# Nanobody substitutions against a Leptospira SRPBCC protein

W30, a helical tryptophan, is the most distinctive residue of the site considered here on an SRPBCC domain-containing protein from Leptospira. The binder is a 120-residue nanobody, and all substitutions are made in it. Every structure and change in binding described below is computed, not measured in a laboratory.

Target sequence, possibly a single domain: METIRFSILIDADVKTVWHKMLEDSSYRIWAKEFHEGSYFEGSWEKESEIRFLAQDENDKPQGMYAKIRENIPYQFISIEHIGLISGGVIDTESEEVKNGPPLLKTIRFKKNPMEKQS

Starting nanobody: QVQLQESGGGLVQAGGSLRLSCAASGSTAWILNMGWYRQAPGKEREFVAGISRGGSTKYADSVKGRFTISRDNDTVYLQMNSLKPEDTAVYYCAAGVWPFDLFTGEVSYWGQGTQVTVSS

The two are predicted to dock like this:
């Protein structure tokens, strides 16, 4: 398993940023700046399944099927990529998925103690 | 493992056009986003264009209106029109397996690059 780690320095209230990043309505607003029509289904709670989605050419969900491996509120989230979603269908079993690169992404939320950061 | 193979680079006169192709092979089912970065001599590698599996596109401001990205399964294309000497660079195919890869500047896999040279 490959692990990818990120830290975010925040010049605003970390609790507010956490909620704006993860809550459904706020997620949809900021995520569209990177990828139009992005949303998620599921839960951010530890060991919950979550799906990161957008629509394909046929208006069917496509994206990443994942599991939350750790959730320490306002500090840390760990996300494991466990499968694919194509045409609205979750695939965790095909040889392509089983042979793919399962990744763990870790996101840390840190308040910027010295400088504002945007 | 994913391998990315670029083709279509070359020398072209200013105002001309080129079409780059990039074919992904290997464990390609996990690729959500594909696209192009470029690096001119003495400069940092910069985002050019990206396309999601669902067809959503994004372009750097410097190429908007002149370049068009498209995707057919695991092959991505970059149509480059109205080329300028400033577009001279090595163009790198990029692929991402996380939902916002490429668009955030993160890249899962890189190609070896293809040279594009635009003469004045």
């Amino acid at each position: 398993m490959e692990t990818i780690r990120f830290s975010i320095l925040i010049d605003a209230d970390v609790k507010t940023v956490w909620h704006k990043m993860l809550e459904d309505s706020s997620y949809r607003i900021w995520a569209k700046e990177f990828h139009e029509g992005s949303y998620f289904e599921g839960s951010w709670e530890k060991e919950s399944e979550i799906r990161f989605l957008a629509q394909d050419e046929n208006d069917k969900p496509q994206g990443m099927y994942a599991k939350i491996r750790e959730n320490i509120p306002y500090q840390f989230i760990s996300i494991e990529h466990i499968g694919l979603i194509s045409g609205g269908v979750i695939d965790t079993e095909s040889e392509e998925v089983k042979n793919g690169p399962p990744l763990l992404k870790t996101i840390r939320f840190k308040k910027n103690p010295m400088e504002k950061q945007s | 493992q994913v391998q990315l193979q670029e083709s279509g680079g070359g020398l072209v006169q200013a105002g001309g056009s080129l079409r780059l192709s990039c074919a992904a092979s290997g464990s390609t089912a996990w690729i959500l986003n594909m696209g192009w970065y470029r690096q001119a001599p003495g400069k940092e590698r910069e985002f050019v264009a990206g396309i999601s599996r669902g067809g959503s596109t994004k372009y750097a401001d410097s190429v908007k209106g002149r370049f068009t990205i498209s995707r057919d399964n695991d092959t991505v294309y970059l149509q480059m029109n109205s080329l300028k000497p400033e577009d001279t660079a090595v163009y790198y195919c990029a692929a991402g397996v996380w939902p916002f890869d490429l668009f955030t500047g993160e890249v899962s896999y890189w190609g070896q690059g293809t040279q594009v040279t635009v003469s004045s």

Numbering is sequential along each chain, not by antibody convention. Each step modifies the best design so far and is compared with it.

## Step 1: A29W/P99D/F103L

A29W/P99D/F103L is predicted to be deleterious and is dropped. Beforehand, A29 in CDR1 touches target E96, while in CDR3 P99 meets target F52 and M64, and F103 target F34 and H35. The variant cannot be placed confidently. Charge at P99's nonpolar contact is one plausible cause.

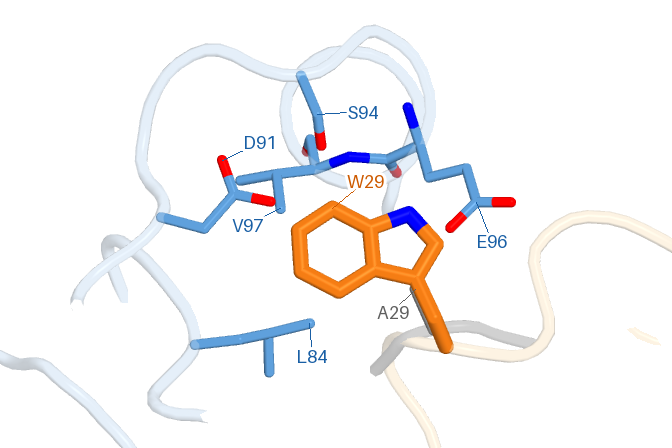
A29W near target L84, E96 and V97, with the old side chain gray, the new one orange and target residues blue. Each close-up shows one of several predicted models, with close polar atoms joined by dashes; the discussion ignores those that don't recur across predictions.

## Step 2: S27Q/R53V

With S27Q/R53V, predicted binding is weaker, so the starting design stays. S27 in CDR1 only grazes target N99, and R53 in CDR2 target Q62 and S86. Such marginal contacts do not explain why the variant lacks a reliable pose.

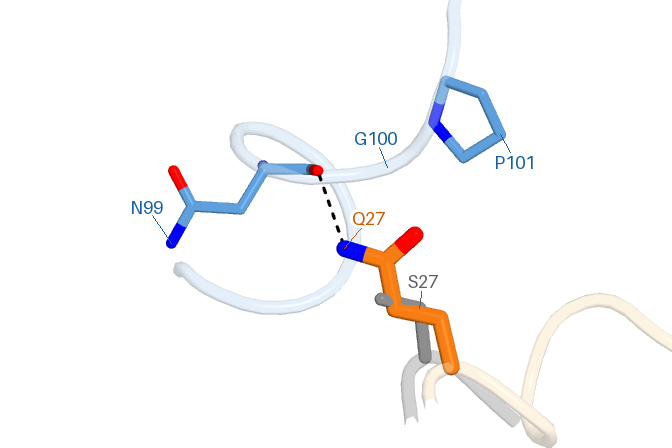
S27Q beside target N99, G100 and P101.

## Step 3: L32E/F100G

L32E/F100G is less likely to bind, by the model, and is discarded. L32 in CDR1 rests on target G63, and F100 in CDR3 lies among target Y27, W30, A31, F34, H35 and S38. No convincing pose emerges, perhaps because glycine leaves this largely aromatic patch uncovered.

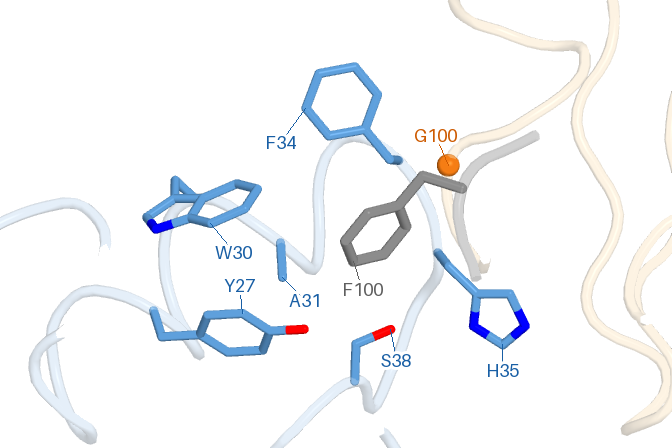
F100G with target Y27, W30, F34 and H35.

## Step 4: G54L/W98L

Predicted binding also weakens with G54L/W98L, which is set aside. G54 in CDR2 skims the target around Q55 and Q62, whereas W98 in CDR3 covers target M64, I79, H81 and L103 to K105. The new pose is uncertain; leucine may replace the broad ring poorly.

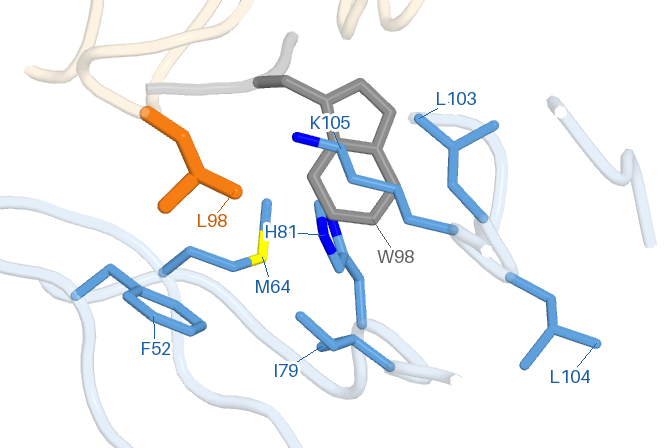
W98L with target M64, I79, H81 and L103 to K105.

## Step 5: G54Y/L102E

G54Y/L102E is predicted to be beneficial and becomes the best design so far. Y54 lies against target F34, H35, A54 and Q62, plausibly filling space that glycine left empty. E102 in CDR3 reaches target F34, where leucine had no stable partner.

The pose also shifts. Binder S56 gains a hydrogen bond to target H35, F100 reaches target M21 and L32 meets target F34. Binder S52 stops packing against target H35, W98 leaves target M64, and K58 loses its hydrogen bond to the target E33 backbone. Neither substitution can be credited alone.

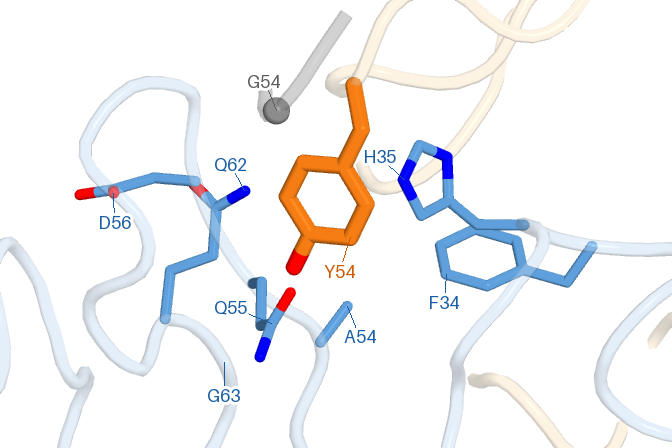
G54Y with target F34, H35, A54 and Q62.

## Step 6: W30V/F100K/G105A

W30V/F100K/G105A, predicted to be strongly deleterious, is not kept. The nanobody's own W30, in CDR1, covers target H81, G83, L84 and V97. F100 by now occupies a pocket of target M21, Y27, W30, W44, F52, I79 and I107, while G105 has no consistent contact. The variant has no dependable pose, possibly because it both shrinks the CDR1 contact and puts charge into a hydrophobic pocket.

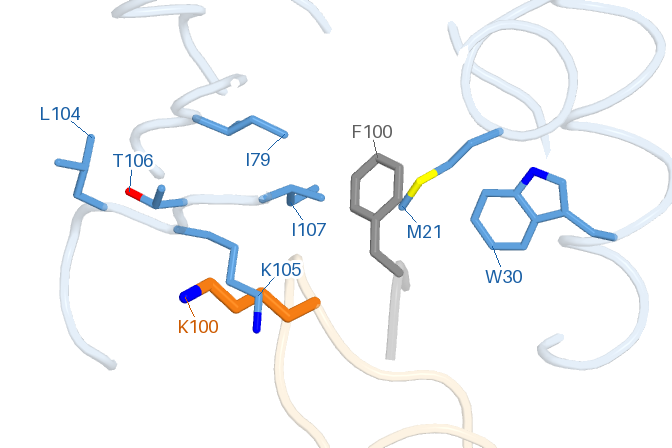
F100K with target M21, W30, I79 and I107.

## Step 7: Y54I/V97A/E102S

By the model, Y54I/V97A/E102S is less likely to bind, and it is abandoned. It replaces both residues introduced in step 5 and trims V97 in CDR3, which brushes target M64 and H81. The pose is unresolved, but smaller side chains may cover the region around target F34 less well.

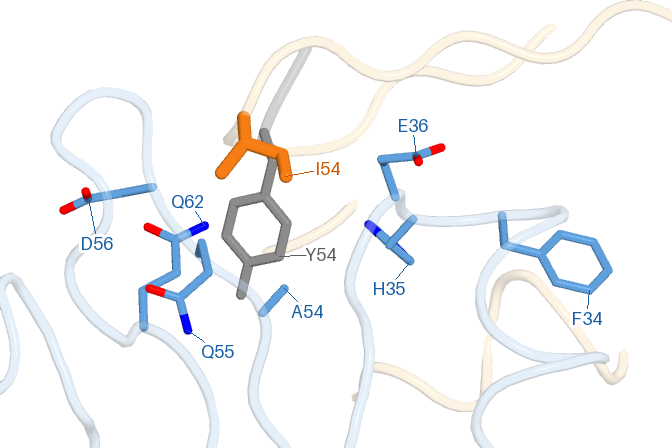
Y54I with target F34, H35, A54 and Q62.

## Step 8: S27G/F100I/E106Y

Predicted binding is stronger with S27G/F100I/E106Y, which is carried forward. Position 27 remains peripheral. I100 retains target M21, W30, I79 and I107 but not Y27, W44 or F52. In CDR3, Y106 exchanges glutamate's salt bridge with target K105 for packing against target F6.

Binder W98 also gains target L104, P99 target M64, and E102 target W30. A compact pocket residue may let the loop settle better, although the aromatic contact at 106 could equally explain the gain.

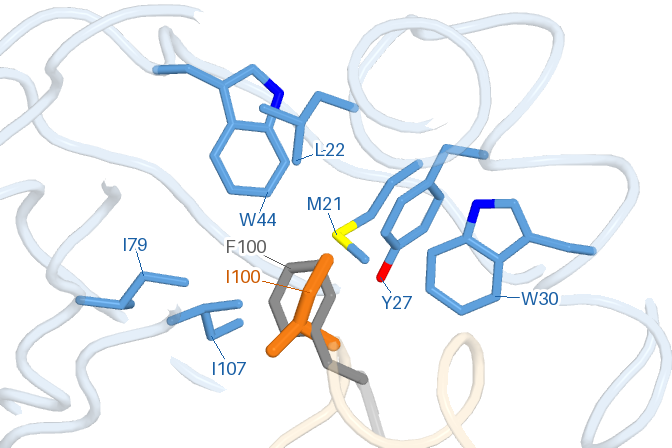
F100I with target M21, W30, W44, I79 and I107.

## Step 9: F103R/T104V

F103R/T104V greatly weakens predicted binding and is dropped. At this stage, F103 in CDR3 sits against target V17, K20, M21 and W30, and T104 against target F6 and I8. The model cannot position the variant with confidence. Arginine seems ill suited to a mostly nonpolar surface bearing a lysine, though losing the threonine hydroxyl may also matter.

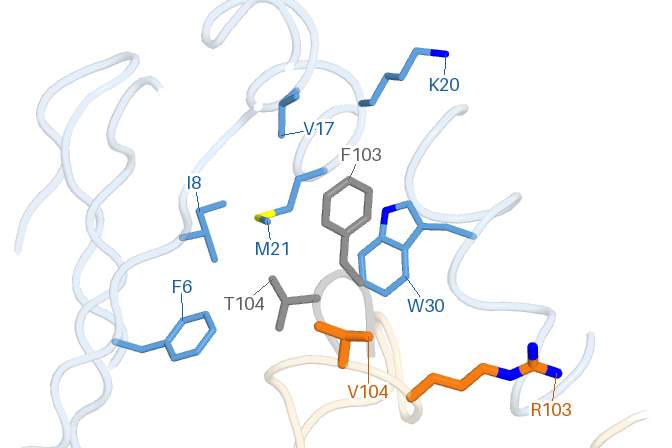
F103R and T104V with target F6, I8, V17, K20, M21 and W30.

## Step 10: G27D/L32D/T104I

G27D/L32D/T104I is far less likely to bind, by the model, and is also discarded. G27 and L32 only graze target N99 and M64, respectively, and isoleucine would seem compatible with T104's nonpolar partners. The old contacts therefore explain little, and no trustworthy pose supplies new ones.

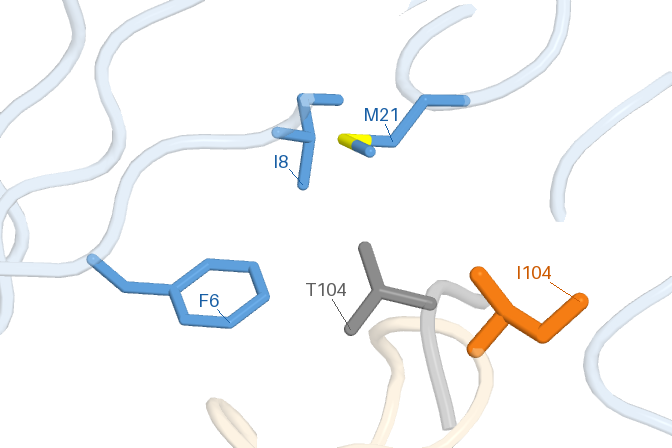
T104I with target F6, I8 and M21.

## Step 11: W98S/I100W/E102M

The combination W98S/I100W/E102M is predicted to be deleterious and is not retained. S98 hydrogen-bonds to target K105 but gives up target I79, H81, L103 and L104. W100 extends to target Y27, W44 and F52, while M102 loses glutamate's contacts with target W30 and F34. Binder P99, F103 and T104 also lose partners. Filling the pocket more fully apparently cannot offset these losses.

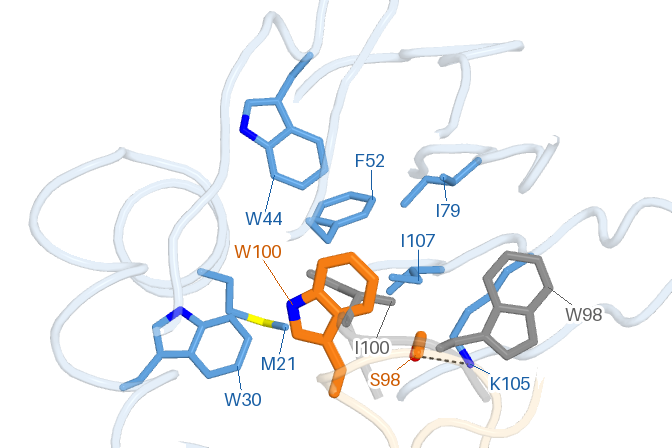
I100W and W98S with target M21, W30, W44, F52, I79 and K105.

## Step 12: S56G/W98F

S56G/W98F strengthens predicted binding and is adopted. In CDR2, G56 hydrogen-bonds to target H35 through its backbone, giving up serine's packing there and its bond to the target F34 backbone. F98 keeps target H81 and L103 to K105, and trades I79 for F6. A smaller ring thus appears sufficient, though the benefit cannot be assigned to it alone.

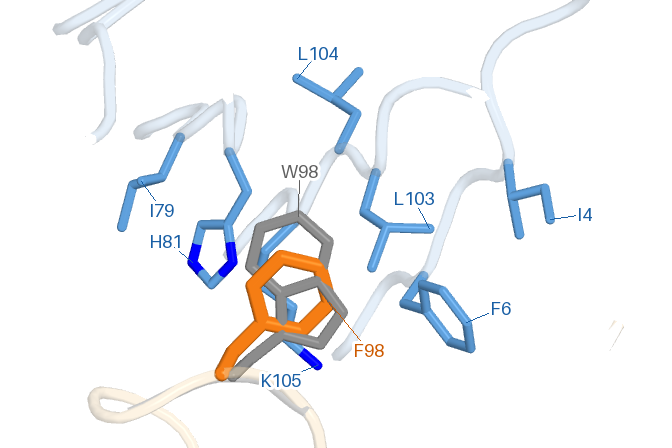
W98F with target F6, I79, H81 and L103 to K105.

## Step 13: Y54T/I100F/E102F

Predicted binding is much weaker with Y54T/I100F/E102F, which is dropped. No credible pose is found. Phenylalanine occupied position 100 in earlier designs, so suspicion falls more on losing Y54's contacts with target H35, A54 and Q62, or on crowding where E102 meets target W30 and F34.

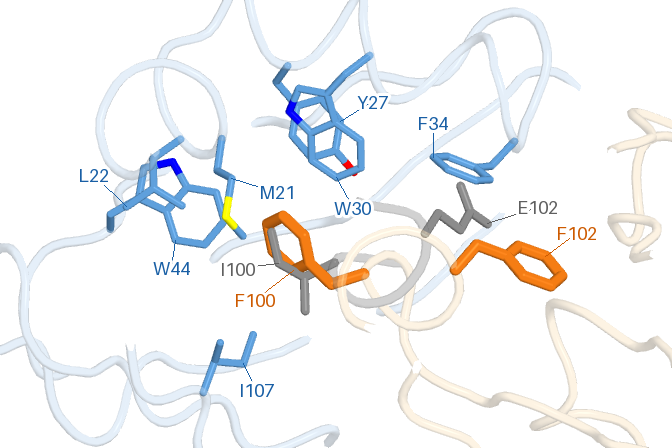
I100F and E102F with target M21, Y27, W30, F34 and W44.

## Step 14: Y54N/Y106F

Y54N/Y106F is predicted to be highly deleterious and is set aside. Its placement is uncertain. Phenylalanine preserves the ring with which Y106 meets target F6 and I8, making the loss of Y54's ring beside target H35 the likelier explanation.

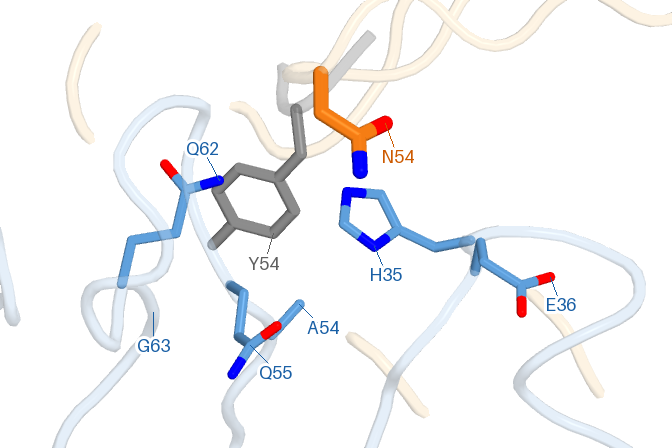
Y54N with target H35, A54 and Q62.

## Step 15: Y106W/Y109I

The model finds Y106W/Y109I less likely to bind, and it is not kept. W106 retains target F6 but loses I8, while I109, at the end of CDR3, loses tyrosine's contact with target F6. Both changes reduce coverage of this hydrophobic strand, which may account for the decline.

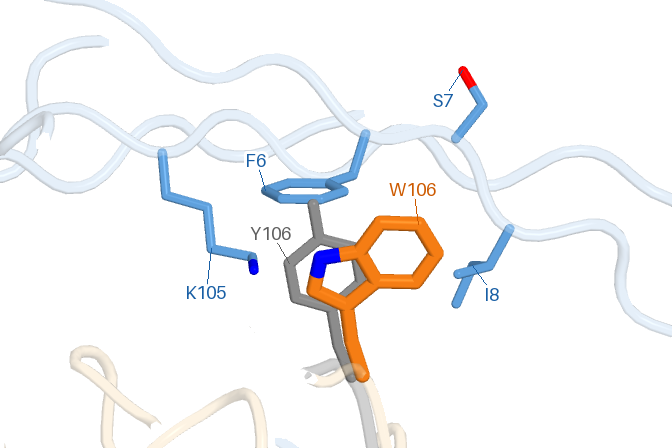
Y106W with target F6, S7, I8 and K105.

## Step 16: Y54R/V97D

With Y54R/V97D, predicted binding falls sharply, and the pair is discarded. Charged residues replace both the ring beside target H35 and the valine now touching target L103. Either could disrupt packing, but without a reliable pose their effects cannot be told apart.

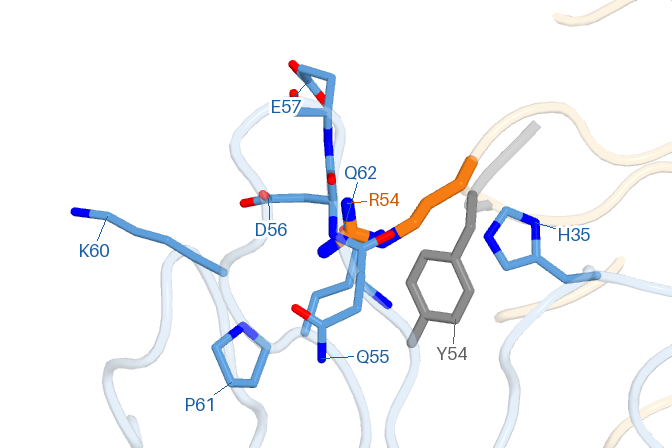
Y54R with target H35, Q55, D56 and Q62.

## The resulting design

The best design overall is that of step 12, carrying S27G/G54Y/S56G/W98F/F100I/L102E/E106Y. Its predicted binding is far stronger than the starting nanobody's, although confidence in the modelled interface is only moderate.

Final nanobody: QVQLQESGGGLVQAGGSLRLSCAASGGTAWILNMGWYRQAPGKEREFVAGISRYGGTKYADSVKGRFTISRDNDTVYLQMNSLKPEDTAVYYCAAGVFPIDEFTGYVSYWGQGTQVTVSS

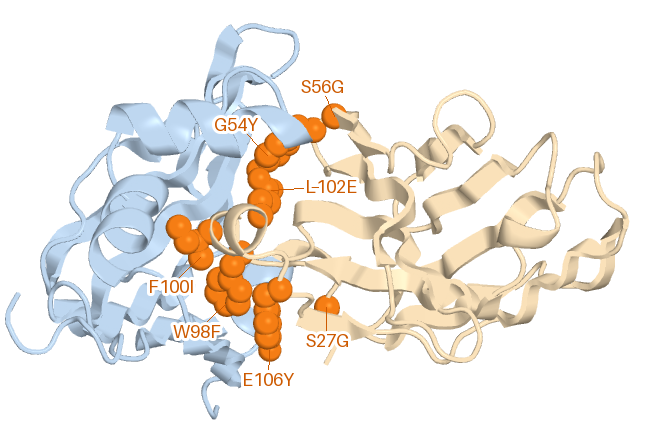
The whole final complex, with the target pale blue, the nanobody pale orange and side chains that differ from the start as orange spheres.

## What the target wants from a binder

The predictions favor a largely hydrophobic CDR3. Isoleucine at 100 enters the pocket of target M21, W30, I79 and I107, flanked by P99 against target F52 and M64 and by F103 against target V17, K20, M21 and W30. An aromatic residue at 98 suits target H81 and L103 to K105, while T104, Y106 and Y109 together cover target F6 and I8.

Around this core, the favored design keeps tryptophan at 30 against target H81 and L84, tyrosine at 54 beside target H35, and a backbone hydrogen bond from G56 to that histidine. Charge is accommodated in particular places: binder D101 and K58 form salt bridges with target K105 and E33, respectively, and binder E102 lies against target W30 and F34.

The predictions argue against charge at 97, 99, 100 or 103, against nonaromatic residues at 30, 54, 98 or 109, and against replacing T104 with valine or isoleucine. Because every step combines substitutions, each of these preferences remains an inference.